The target is a secreted protein from Pseudonocardiaceae, and the binder is a nanobody; both are numbered sequentially along the chains shown.

Target sequence: MRKAIMRGVTTTAVVGSMLALSPQIALAGGNSCYSPTATACNLNASGFPGNDLHVDADVHGSGTGKWGVVINGRLACGETLFDAAAPPQSWTCKFMPAGNVHAYVIGPQGPVSLTVRW

Starting nanobody, the first reference: QVKLEESGGGSVQTGGSLRLTCAASGRLSSKYNMGWFRQAPGKEREFVSGINLRFGITGYADSVKGRFTISRDNAKNTVDLQMNSLKPEDTAIYYCAAFHRAIKRGSSLYYDYWGQGTQVTVSS

Folding the sequences together gives this model.
Amino acid sequence: MRKAIMRGVTTTAVVGSMLALSPQIALAGGNSCYSPTATACNLNASGFPGNDLHVDADVHGSGTGKWGVVINGRLACGETLFDAAAPPQSWTCKFMPAGNVHAYVIGPQGPVSLTVRW
Amino acid sequence: QVKLEESGGGSVQTGGSLRLTCAASGRLSSKYNMGWFRQAPGKEREFVSGINLRFGITGYADSVKGRFTISRDNAKNTVDLQMNSLKPEDTAIYYCAAFHRAIKRGSSLYYDYWGQGTQVTVSS
């Protein structure tokens, strides 16, 4: 007699779908990038209204990571250097122009992650 | 090395106006914003207004929005705060500051460069 009770059977399909549809209405805008093996990633986000832009970044290995934010083709925040071995860190860029955001993170070793949010 | 020096403080009646000027000696990196903070008696120092020196983008605390205007003069290396419709609750020491555009969470980067402050007193 097989164990018909699978711990994640109904949970897997339903939970996975519901987690993907989380109703986080408070997320006004932004984007993320992640690479498990590369040493860099970048993202684009449109509709940034200006002023405060929040940045989260992480890289791995020893040495220096860096991130930058480009708005409408011009570097608007950063480049910011940080310790690659540190846990994930966050910054706020103040008094930013509105527009289309392009942002990037580079480190000595993956995984790398970057989030911009507003 | 950069030094910031405030001027234009003084006493004024409710409804009056004052213009503060912050002069920077030396060159600020393009990584800095400039702005004004104030400290009222018995309160913590609070943000008033700031300006992005590269793009000219301005920001204001809600308590001063519509009454105060920040501006810059790149040729004179100055930043001004025009304060109109002053109220007794605007009484404070006003500090000019230069602070990093990217502020790390939990960092005290707003201390990079501070002026010595100028007193503004608004009487009833």

Every verdict on binding here rests on a computed estimate of the interface, and the structures are modelled too; nothing was measured.

## Mutant 1: Asn33Glu, Ile51Phe, Phe99Met

Honestly, the Asn33Glu, Ile51Phe, Phe99Met mutant looked like a large step backward in predicted binding, so the starting design remained the reference. In that reference, Asn33 in CDR1 used its side chain to hydrogen-bond the backbone of the target's Lys94, and it also packed against the target's Phe95. Phe99 in CDR3 packed on Phe95 as well, while Ile51 in CDR2 made only slight contact with it. The model could not place the triple mutant reliably, so its new contacts cannot be read. Exchanging neutral Asn33 for a charged residue beside an aromatic ring may have hurt, but the three mutations were made together and none can be blamed alone.

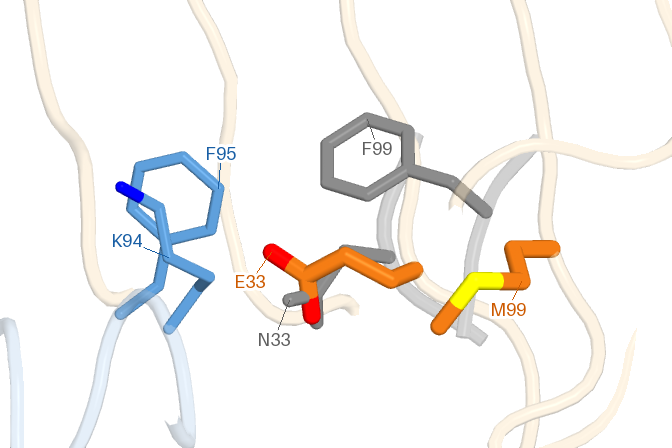
Close-up of Asn33Glu and Phe99Met laid onto the earlier design's pose, near target residues Lys94 and Phe95; old side chains are gray, new ones orange and target residues blue. Dashes in these pictures mark polar contacts in a single prediction; a bond that most other predictions lack is treated as absent in the text.

## Mutant 2: Ile103Leu

Variant Ile103Leu behaved as a compromised binder in the prediction, and the reference was kept. Ile103 lies in CDR3, where its backbone hydrogen-bonded the backbone of the target's Thr92 and its side chain packed on the target's Lys94. Leu103 kept both contacts. The listed contacts therefore do not explain the loss. The two side chains are equally greasy and equal in size but branch at different points, so shape may have mattered here.

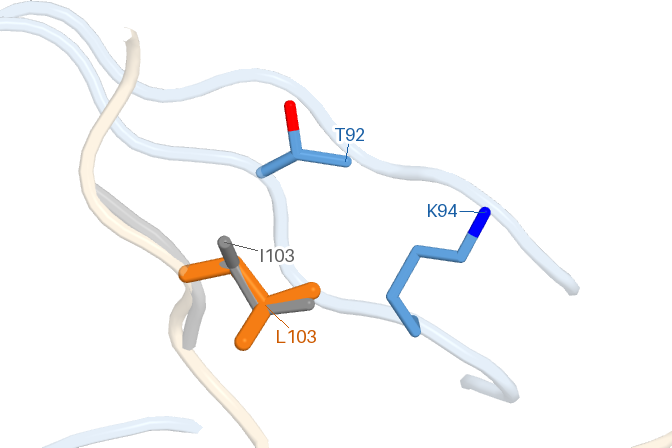
Close-up of Ile103Leu with target residues Thr92 and Lys94.

## Mutant 3: Arg101Asn

Where Arg101Asn was made, this binder's predicted affinity climbed, and the mutant became the new reference. Arg101, in CDR3, had met the target only through a backbone-to-backbone hydrogen bond with Lys94. Asn101 kept that bond, and its side chain added a hydrogen bond to the backbone of the target's Ala76 and packed on Cys77. In exchange, Asn33 lost its hydrogen bond to the backbone of Lys94. A likely reason for the gain is that a short, polar, uncharged side chain suited this spot better than a long, charged one.

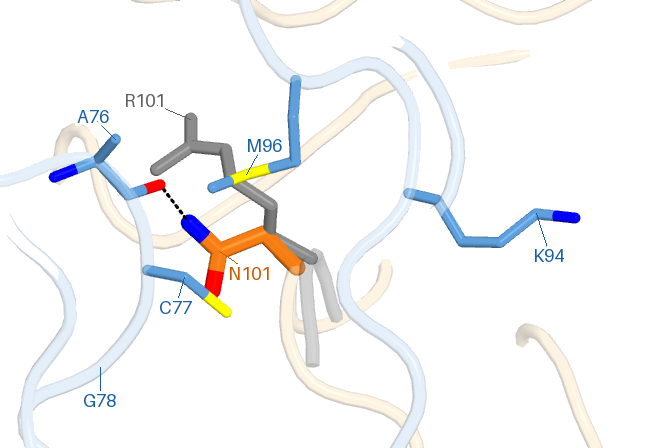
Close-up of Arg101Asn with target residues Ala76, Cys77, Gly78, Lys94 and Met96.

## Mutant 4: Gly50Arg

What the Gly50Arg variant did to predicted binding, relative to the reference, was reduce it by a wide margin; the reference did not change. Gly50, in CDR2, had scarcely met the target's Phe95. Arg50 packed on that ring and its side chain hydrogen-bonded the Phe95 backbone, but the whole modelled pose shifted. Asn52 lost its own hydrogen bond to the Phe95 backbone, Arg54 lost the one to the Leu75 backbone, and Asn33 no longer packed on Phe95. Phe37, Phe55 and Ile57 picked up new packing contacts. The likely problem was bulk: a large side chain where there had been none appears to have displaced its better-placed neighbours.

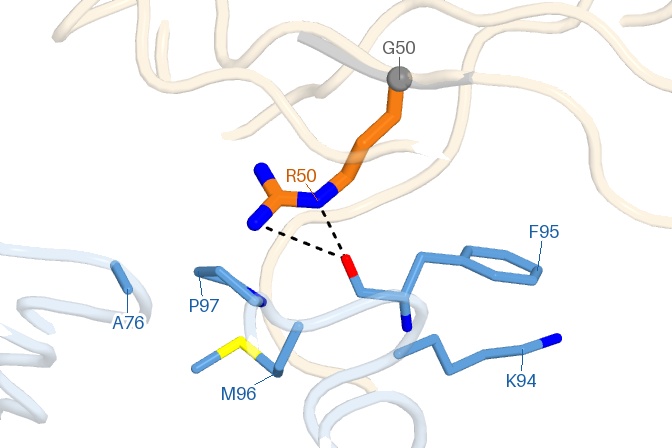
Close-up of Gly50Arg, with the old binder laid onto the new pose, and target residues Ala76, Lys94, Phe95, Met96 and Pro97.

## Mutant 5: Arg105Lys

After Arg105Lys, the binder was predicted to bind about as before, and the reference stayed in place. Arg105, in CDR3, paired backbone to backbone with the target's Ser90 and packed on the same residue. Lys105 did both as well. Both side chains are long and positively charged, which probably explains why the exchange mattered so little, even with the target's Arg117, of like charge, close by.

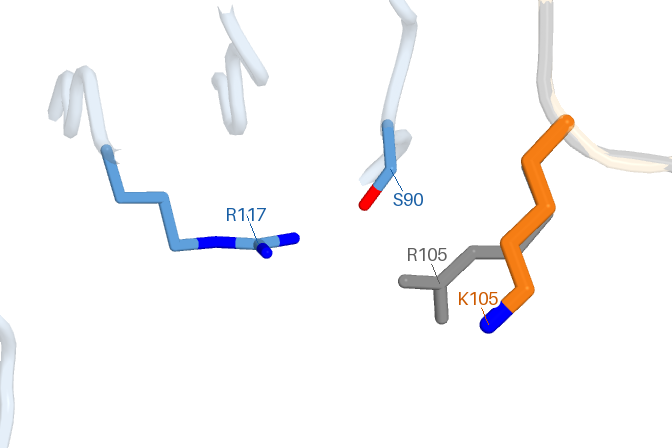
Close-up of Arg105Lys with target residues Ser90 and Arg117.

## Mutant 6: Phe99Tyr, Asn101Lys, Ile103Val

Honestly, the Phe99Tyr, Asn101Lys, Ile103Val mutant looked like a large predicted step backward, and the reference held. All three positions are in CDR3. Tyr99 packed on the target's Lys94 instead of Phe95. Lys101 kept no steady contact, so the hydrogen bonds of Asn101 to Ala76 and Lys94 were gone, along with its packing on Cys77. Val103 kept the backbone bond to Thr92 but lost the packing on Lys94. The emptied position 101 is the most visible damage, though the trio cannot be separated.

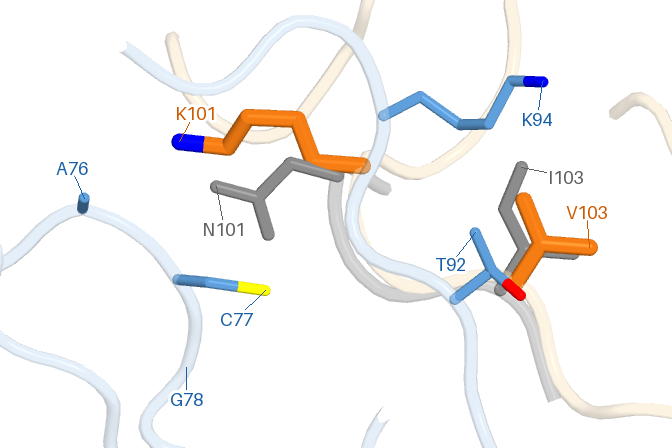
Close-up of Asn101Lys and Ile103Val with target residues Ala76, Cys77, Gly78, Thr92 and Lys94.

## Mutant 7: Ile57Val

Variant Ile57Val behaved as an improved binder in the prediction, and it took over as the reference. Ile57, in CDR2, packed on the target's Phe95, Met96 and Pro97, and Val57 packed on the same three. The contacts do not account for the gain. Valine is slightly smaller and just as nonpolar, so it may simply have fitted this greasy patch more comfortably.

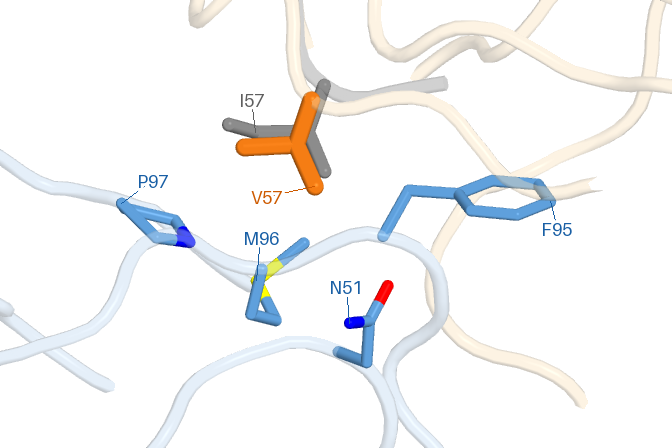
Close-up of Ile57Val with target residues Asn51, Phe95, Met96 and Pro97.

## Mutant 8: Tyr110Glu

Where Tyr110Glu was made, this binder's predicted affinity was preserved, and the reference was not replaced. Tyr110 is in CDR3 but had no steady contact with the target, and neither did Glu110. Trading an aromatic side chain for a negatively charged one is a drastic change, yet at a position away from the interface it probably had little to act on.

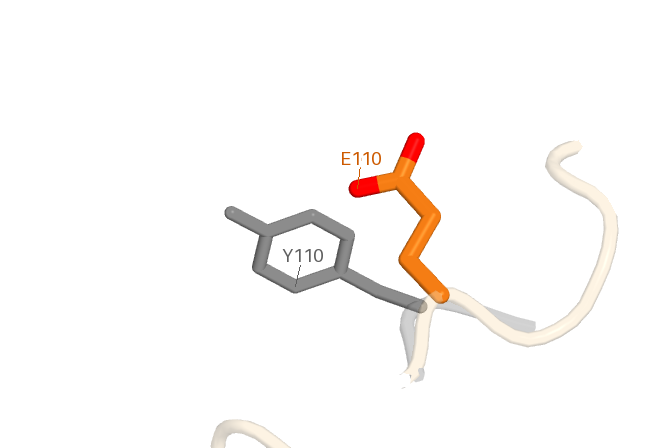
Close-up of Tyr110Glu, with no target residue close enough to be drawn.

## Mutant 9: Arg105Gly

What the Arg105Gly variant did to predicted binding, relative to the reference, was reduce it, so the mutation was dropped. Gly105 kept the backbone-to-backbone hydrogen bond with the target's Ser90 but, having no side chain, lost the packing on that residue. It also removed a positive charge from the neighbourhood of the target's Arg117. Any relief from that repulsion was apparently worth less than the lost packing.

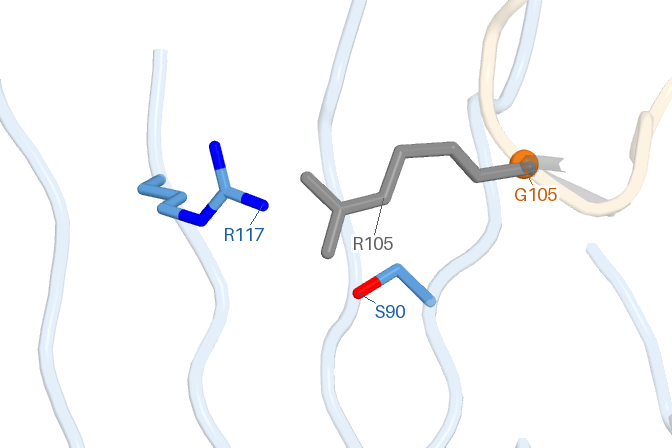
Close-up of Arg105Gly with target residues Ser90 and Arg117.

## Mutant 10: Asn52Val

After Asn52Val, the binder was predicted to bind much more loosely, and the reference stood. Asn52, in CDR2, packed on the target's Phe95 and used its side chain to hydrogen-bond that residue's backbone. Val52 only grazed Ala76 and Phe95. Nearby, Arg54 lost its bond to the Leu75 backbone, Phe55 moved from Pro97 toward Leu75, and Asn101 stopped packing on Met96. A valine side chain cannot hydrogen-bond, which is the likeliest root of the loss.

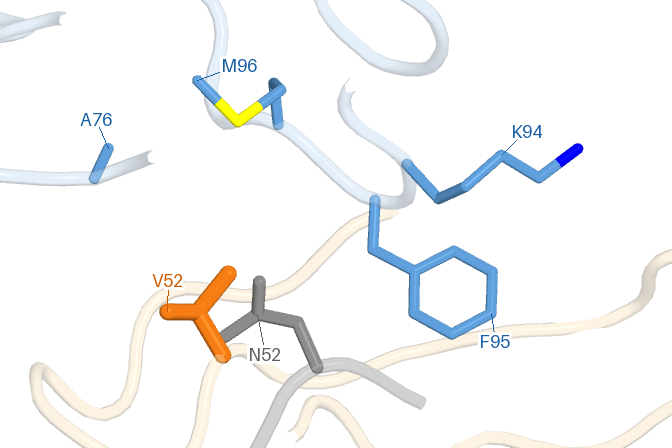
Close-up of Asn52Val with target residues Ala76, Lys94, Phe95 and Met96.

## Mutant 11: Asn33Tyr

Honestly, the Asn33Tyr mutant looked like a step backward in the prediction, and it was not carried forward. Asn33 in CDR1 was by now packing on the target's Phe95 alone. Tyr33 packed on both Phe95 and Lys94, but Asn101 lost its contact with Met96. The larger aromatic side chain gained surface of its own, perhaps by crowding its surroundings.

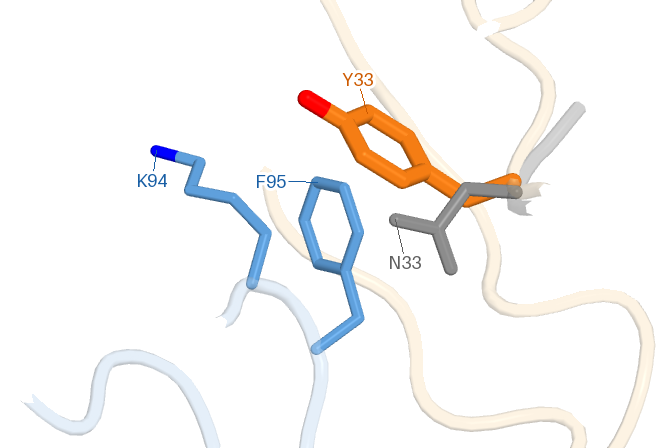
Close-up of Asn33Tyr with target residues Lys94 and Phe95.

## Mutant 12: Gly59Ser

Variant Gly59Ser behaved as a compromised binder, according to the prediction, and the reference remained. Gly59, in CDR2, had made only marginal contact with the target's Phe95, whereas Ser59 packed on it. The added contact does not explain the decline. One possibility is that a small polar group gained little from lying against a greasy ring.

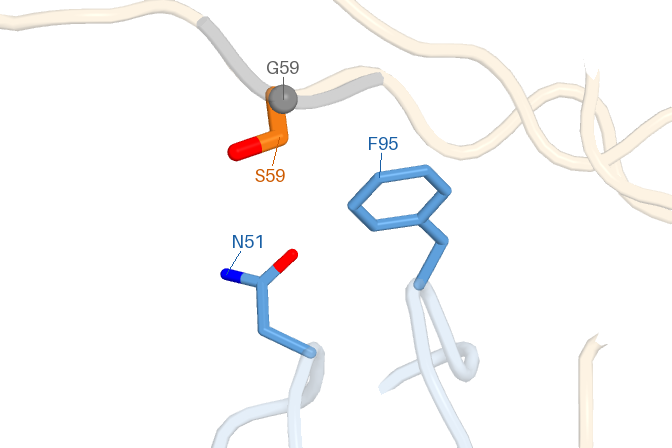
Close-up of Gly59Ser with target residues Asn51 and Phe95.

## Mutant 13: Ser30Asp, Asn33Val, Arg54Gln

Where Ser30Asp, Asn33Val and Arg54Gln were made together, this binder's predicted affinity climbed, and the triple mutant became the reference. In CDR1, Asp30 had no steady contact with the target, just like Ser30, and Val33 packed on Phe95 as Asn33 had. In CDR2, Gln54 kept the side-chain hydrogen bond to the Leu75 backbone but no longer placed a positive charge near the target's Arg74. Lys31, itself unchanged, now hydrogen-bonded the Leu75 backbone and packed on Leu75 and Ala76. Val57 lost Pro97, and Phe99 lost its packing on Phe95. Removing the like charge at position 54 may have helped, but the trio shares the credit.

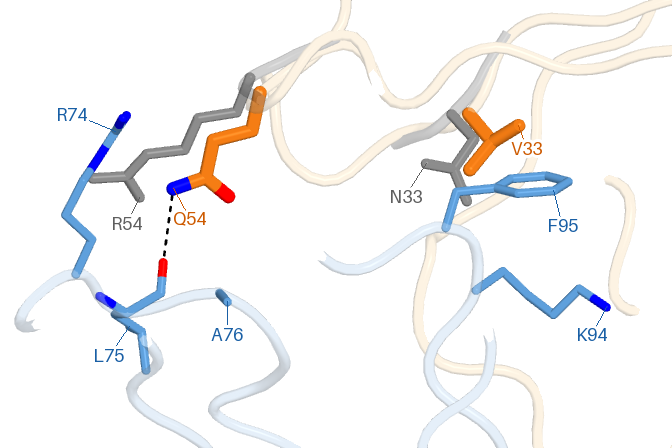
Close-up of Arg54Gln and Asn33Val with target residues Arg74, Leu75, Ala76, Lys94 and Phe95.

## Mutant 14: Ala102Val

What the Ala102Val variant did to predicted binding, relative to the reference, was essentially nothing, and the reference was retained. Ala102, in CDR3, packed on the target's Trp67; Val102 packed on Trp67 and Trp91. Val57 also regained Pro97. Against that, Lys31 lost its packing on Leu75 and Ala76, and Asn101 lost its side-chain hydrogen bond to the Ala76 backbone. The extra nonpolar surface was probably offset by those losses.

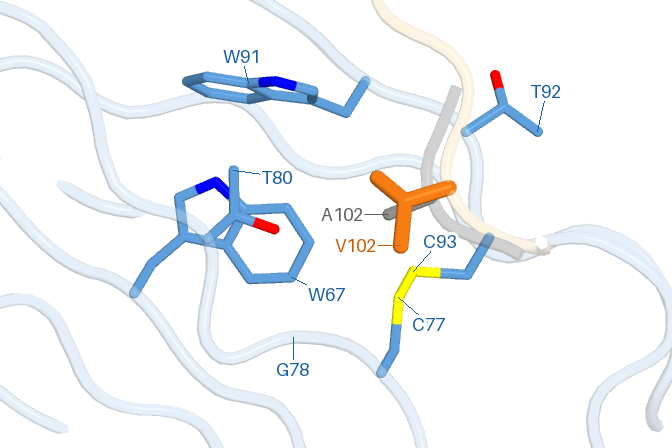
Close-up of Ala102Val with target residues Trp67, Cys77, Gly78, Thr80, Trp91, Thr92 and Cys93.

## Mutant 15: Phe55Met, Gly59Arg, Arg105Ser

After Phe55Met, Gly59Arg and Arg105Ser, the binder was predicted to bind more loosely, and the reference was unchanged. In CDR2, Met55 packed on Arg74, Ala76 and Pro97 just as Phe55 had, and Arg59 packed on Asn51 and Phe95. In CDR3, Ser105 kept its contacts with Ser90 and added a side-chain hydrogen bond to that residue's backbone. Lys31, however, left Leu75 and Ala76 and hydrogen-bonded the backbone of Glu79 instead. That displacement may be part of the cost, but the cause cannot be assigned to any one mutation.

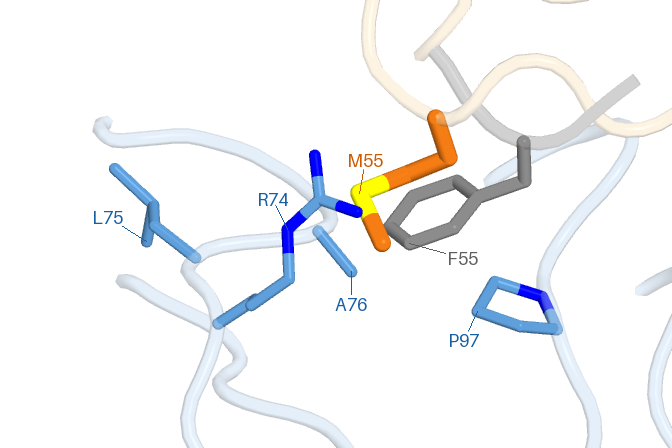
Close-up of Phe55Met with target residues Arg74, Leu75, Ala76 and Pro97.

## Mutant 16: Lys104Pro

Honestly, the Lys104Pro mutant looked like a wash in predicted binding, and the reference carried on. Lys104, in CDR3, hydrogen-bonded the target's Gln89 and packed on Gln89 and Trp91. Pro104 kept only the packing on Trp91, while Val57 regained Pro97. The nonpolar contact with the tryptophan may have been the part that counted, with the bond to Gln89 adding little.

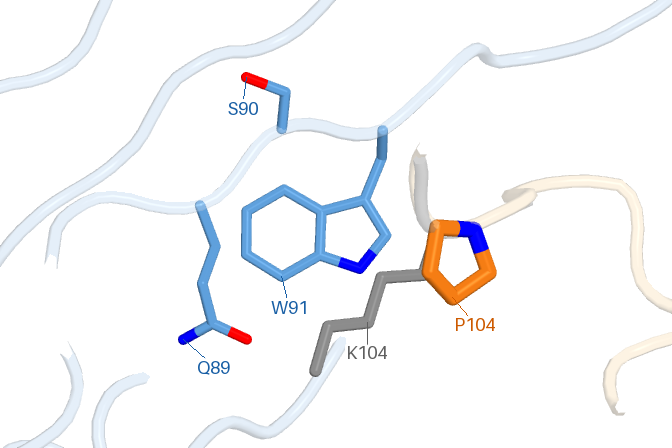
Close-up of Lys104Pro with target residues Gln89, Ser90 and Trp91.

## Mutant 17: Gln54Phe

Variant Gln54Phe behaved as a compromised binder in the prediction, and the reference was kept. Gln54, in CDR2, used its side chain to hydrogen-bond the Leu75 backbone. Phe54 packed on the target's Arg74 instead. Asn52 also lost its hydrogen bond to the Lys94 backbone, although Phe99 now packed on Lys94. Phenylalanine's side chain cannot hydrogen-bond in glutamine's place, and the new packing seemingly did not make up for it.

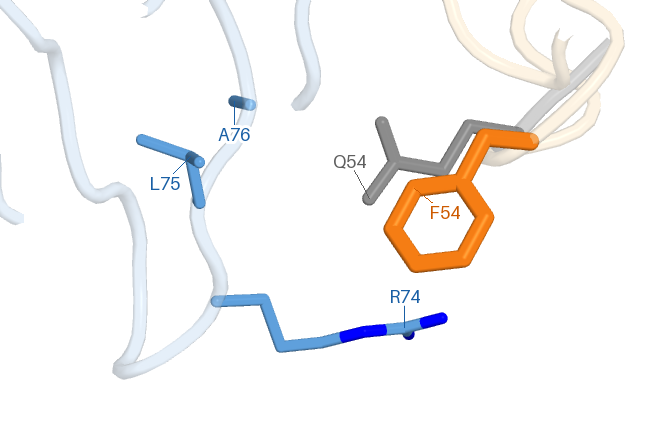
Close-up of Gln54Phe with target residues Arg74, Leu75 and Ala76.

## Mutant 18: Phe99Tyr, Asn101Phe, Ile103Trp

Where Phe99Tyr, Asn101Phe and Ile103Trp were made, this binder's predicted affinity slipped badly, and the reference survived. Tyr99 touched the target only lightly, as Phe99 had. Phe101 kept the backbone pairing with Lys94 and packed on Ala76, Cys77 and Met96, but it lost the side-chain hydrogen bond to Ala76. Trp103 kept its backbone bond to Thr92 and lost the packing on Lys94. Lys31 lost all its contacts with Leu75 and Ala76. So much added aromatic bulk in one loop probably disturbed the fit, though the shares are unknown.

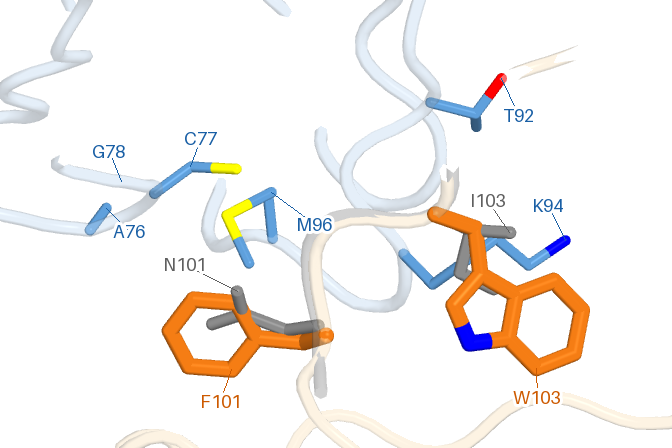
Close-up of Asn101Phe and Ile103Trp with target residues Ala76, Cys77, Gly78, Thr92, Lys94 and Met96.

## The overall best

The best design overall was the reference set by mutant 13, carrying Ser30Asp, Asn33Val, Arg54Gln, Ile57Val and Arg101Asn. Its binding was predicted to be far better than the starting design's.

Final nanobody sequence: QVKLEESGGGSVQTGGSLRLTCAASGRLSDKYVMGWFRQAPGKEREFVSGINLQFGVTGYADSVKGRFTISRDNAKNTVDLQMNSLKPEDTAIYYCAAFHNAIKRGSSLYYDYWGQGTQVTVSS

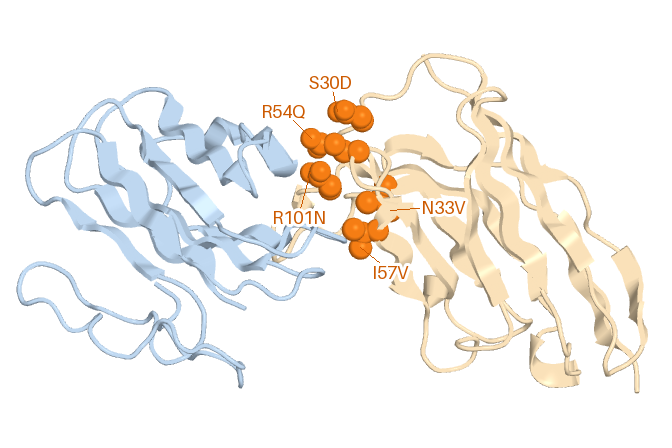
The whole final complex, with the target pale blue, the binder pale orange and the side chains that differ from the start shown as orange spheres.

## What this target wants from a binder

The predictions favored a CDR3 that pairs backbone to backbone with the target's Ser90, Thr92 and Lys94, through positions 105, 103 and 101. Those pairings were not enough alone, since several weaker mutants kept them. Position 101 favored Asn, which also reached the Ala76 backbone; Lys and Phe there appeared only in losing combinations. Position 103 favored Ile over Leu. Position 105 accepted Arg or Lys but not Gly, so a side chain that packs on Ser90 seems useful.

In CDR2, Asn52 was the clearest single requirement: a polar side chain that bonds to the backbone around Phe95. Position 54 favored a side chain able to hydrogen-bond the Leu75 backbone. Gln did so without adding charge near Arg74, though its benefit was never isolated, and Phe was worse. Position 57 favored compact, nonpolar Val against the patch around Phe95.

Bulk near Phe95 is best added warily. Arg at position 50 and Ser at 59 were both worse than Gly, and Tyr at 33 was worse than Asn; Val33 was seen only in a winning trio. Positions 102, 104 and 110 tolerated the single changes tried, which leaves them freer for other design needs. New contacts alone were a poor guide: several mutants gained some and were still predicted to bind less well, often as neighbours lost theirs.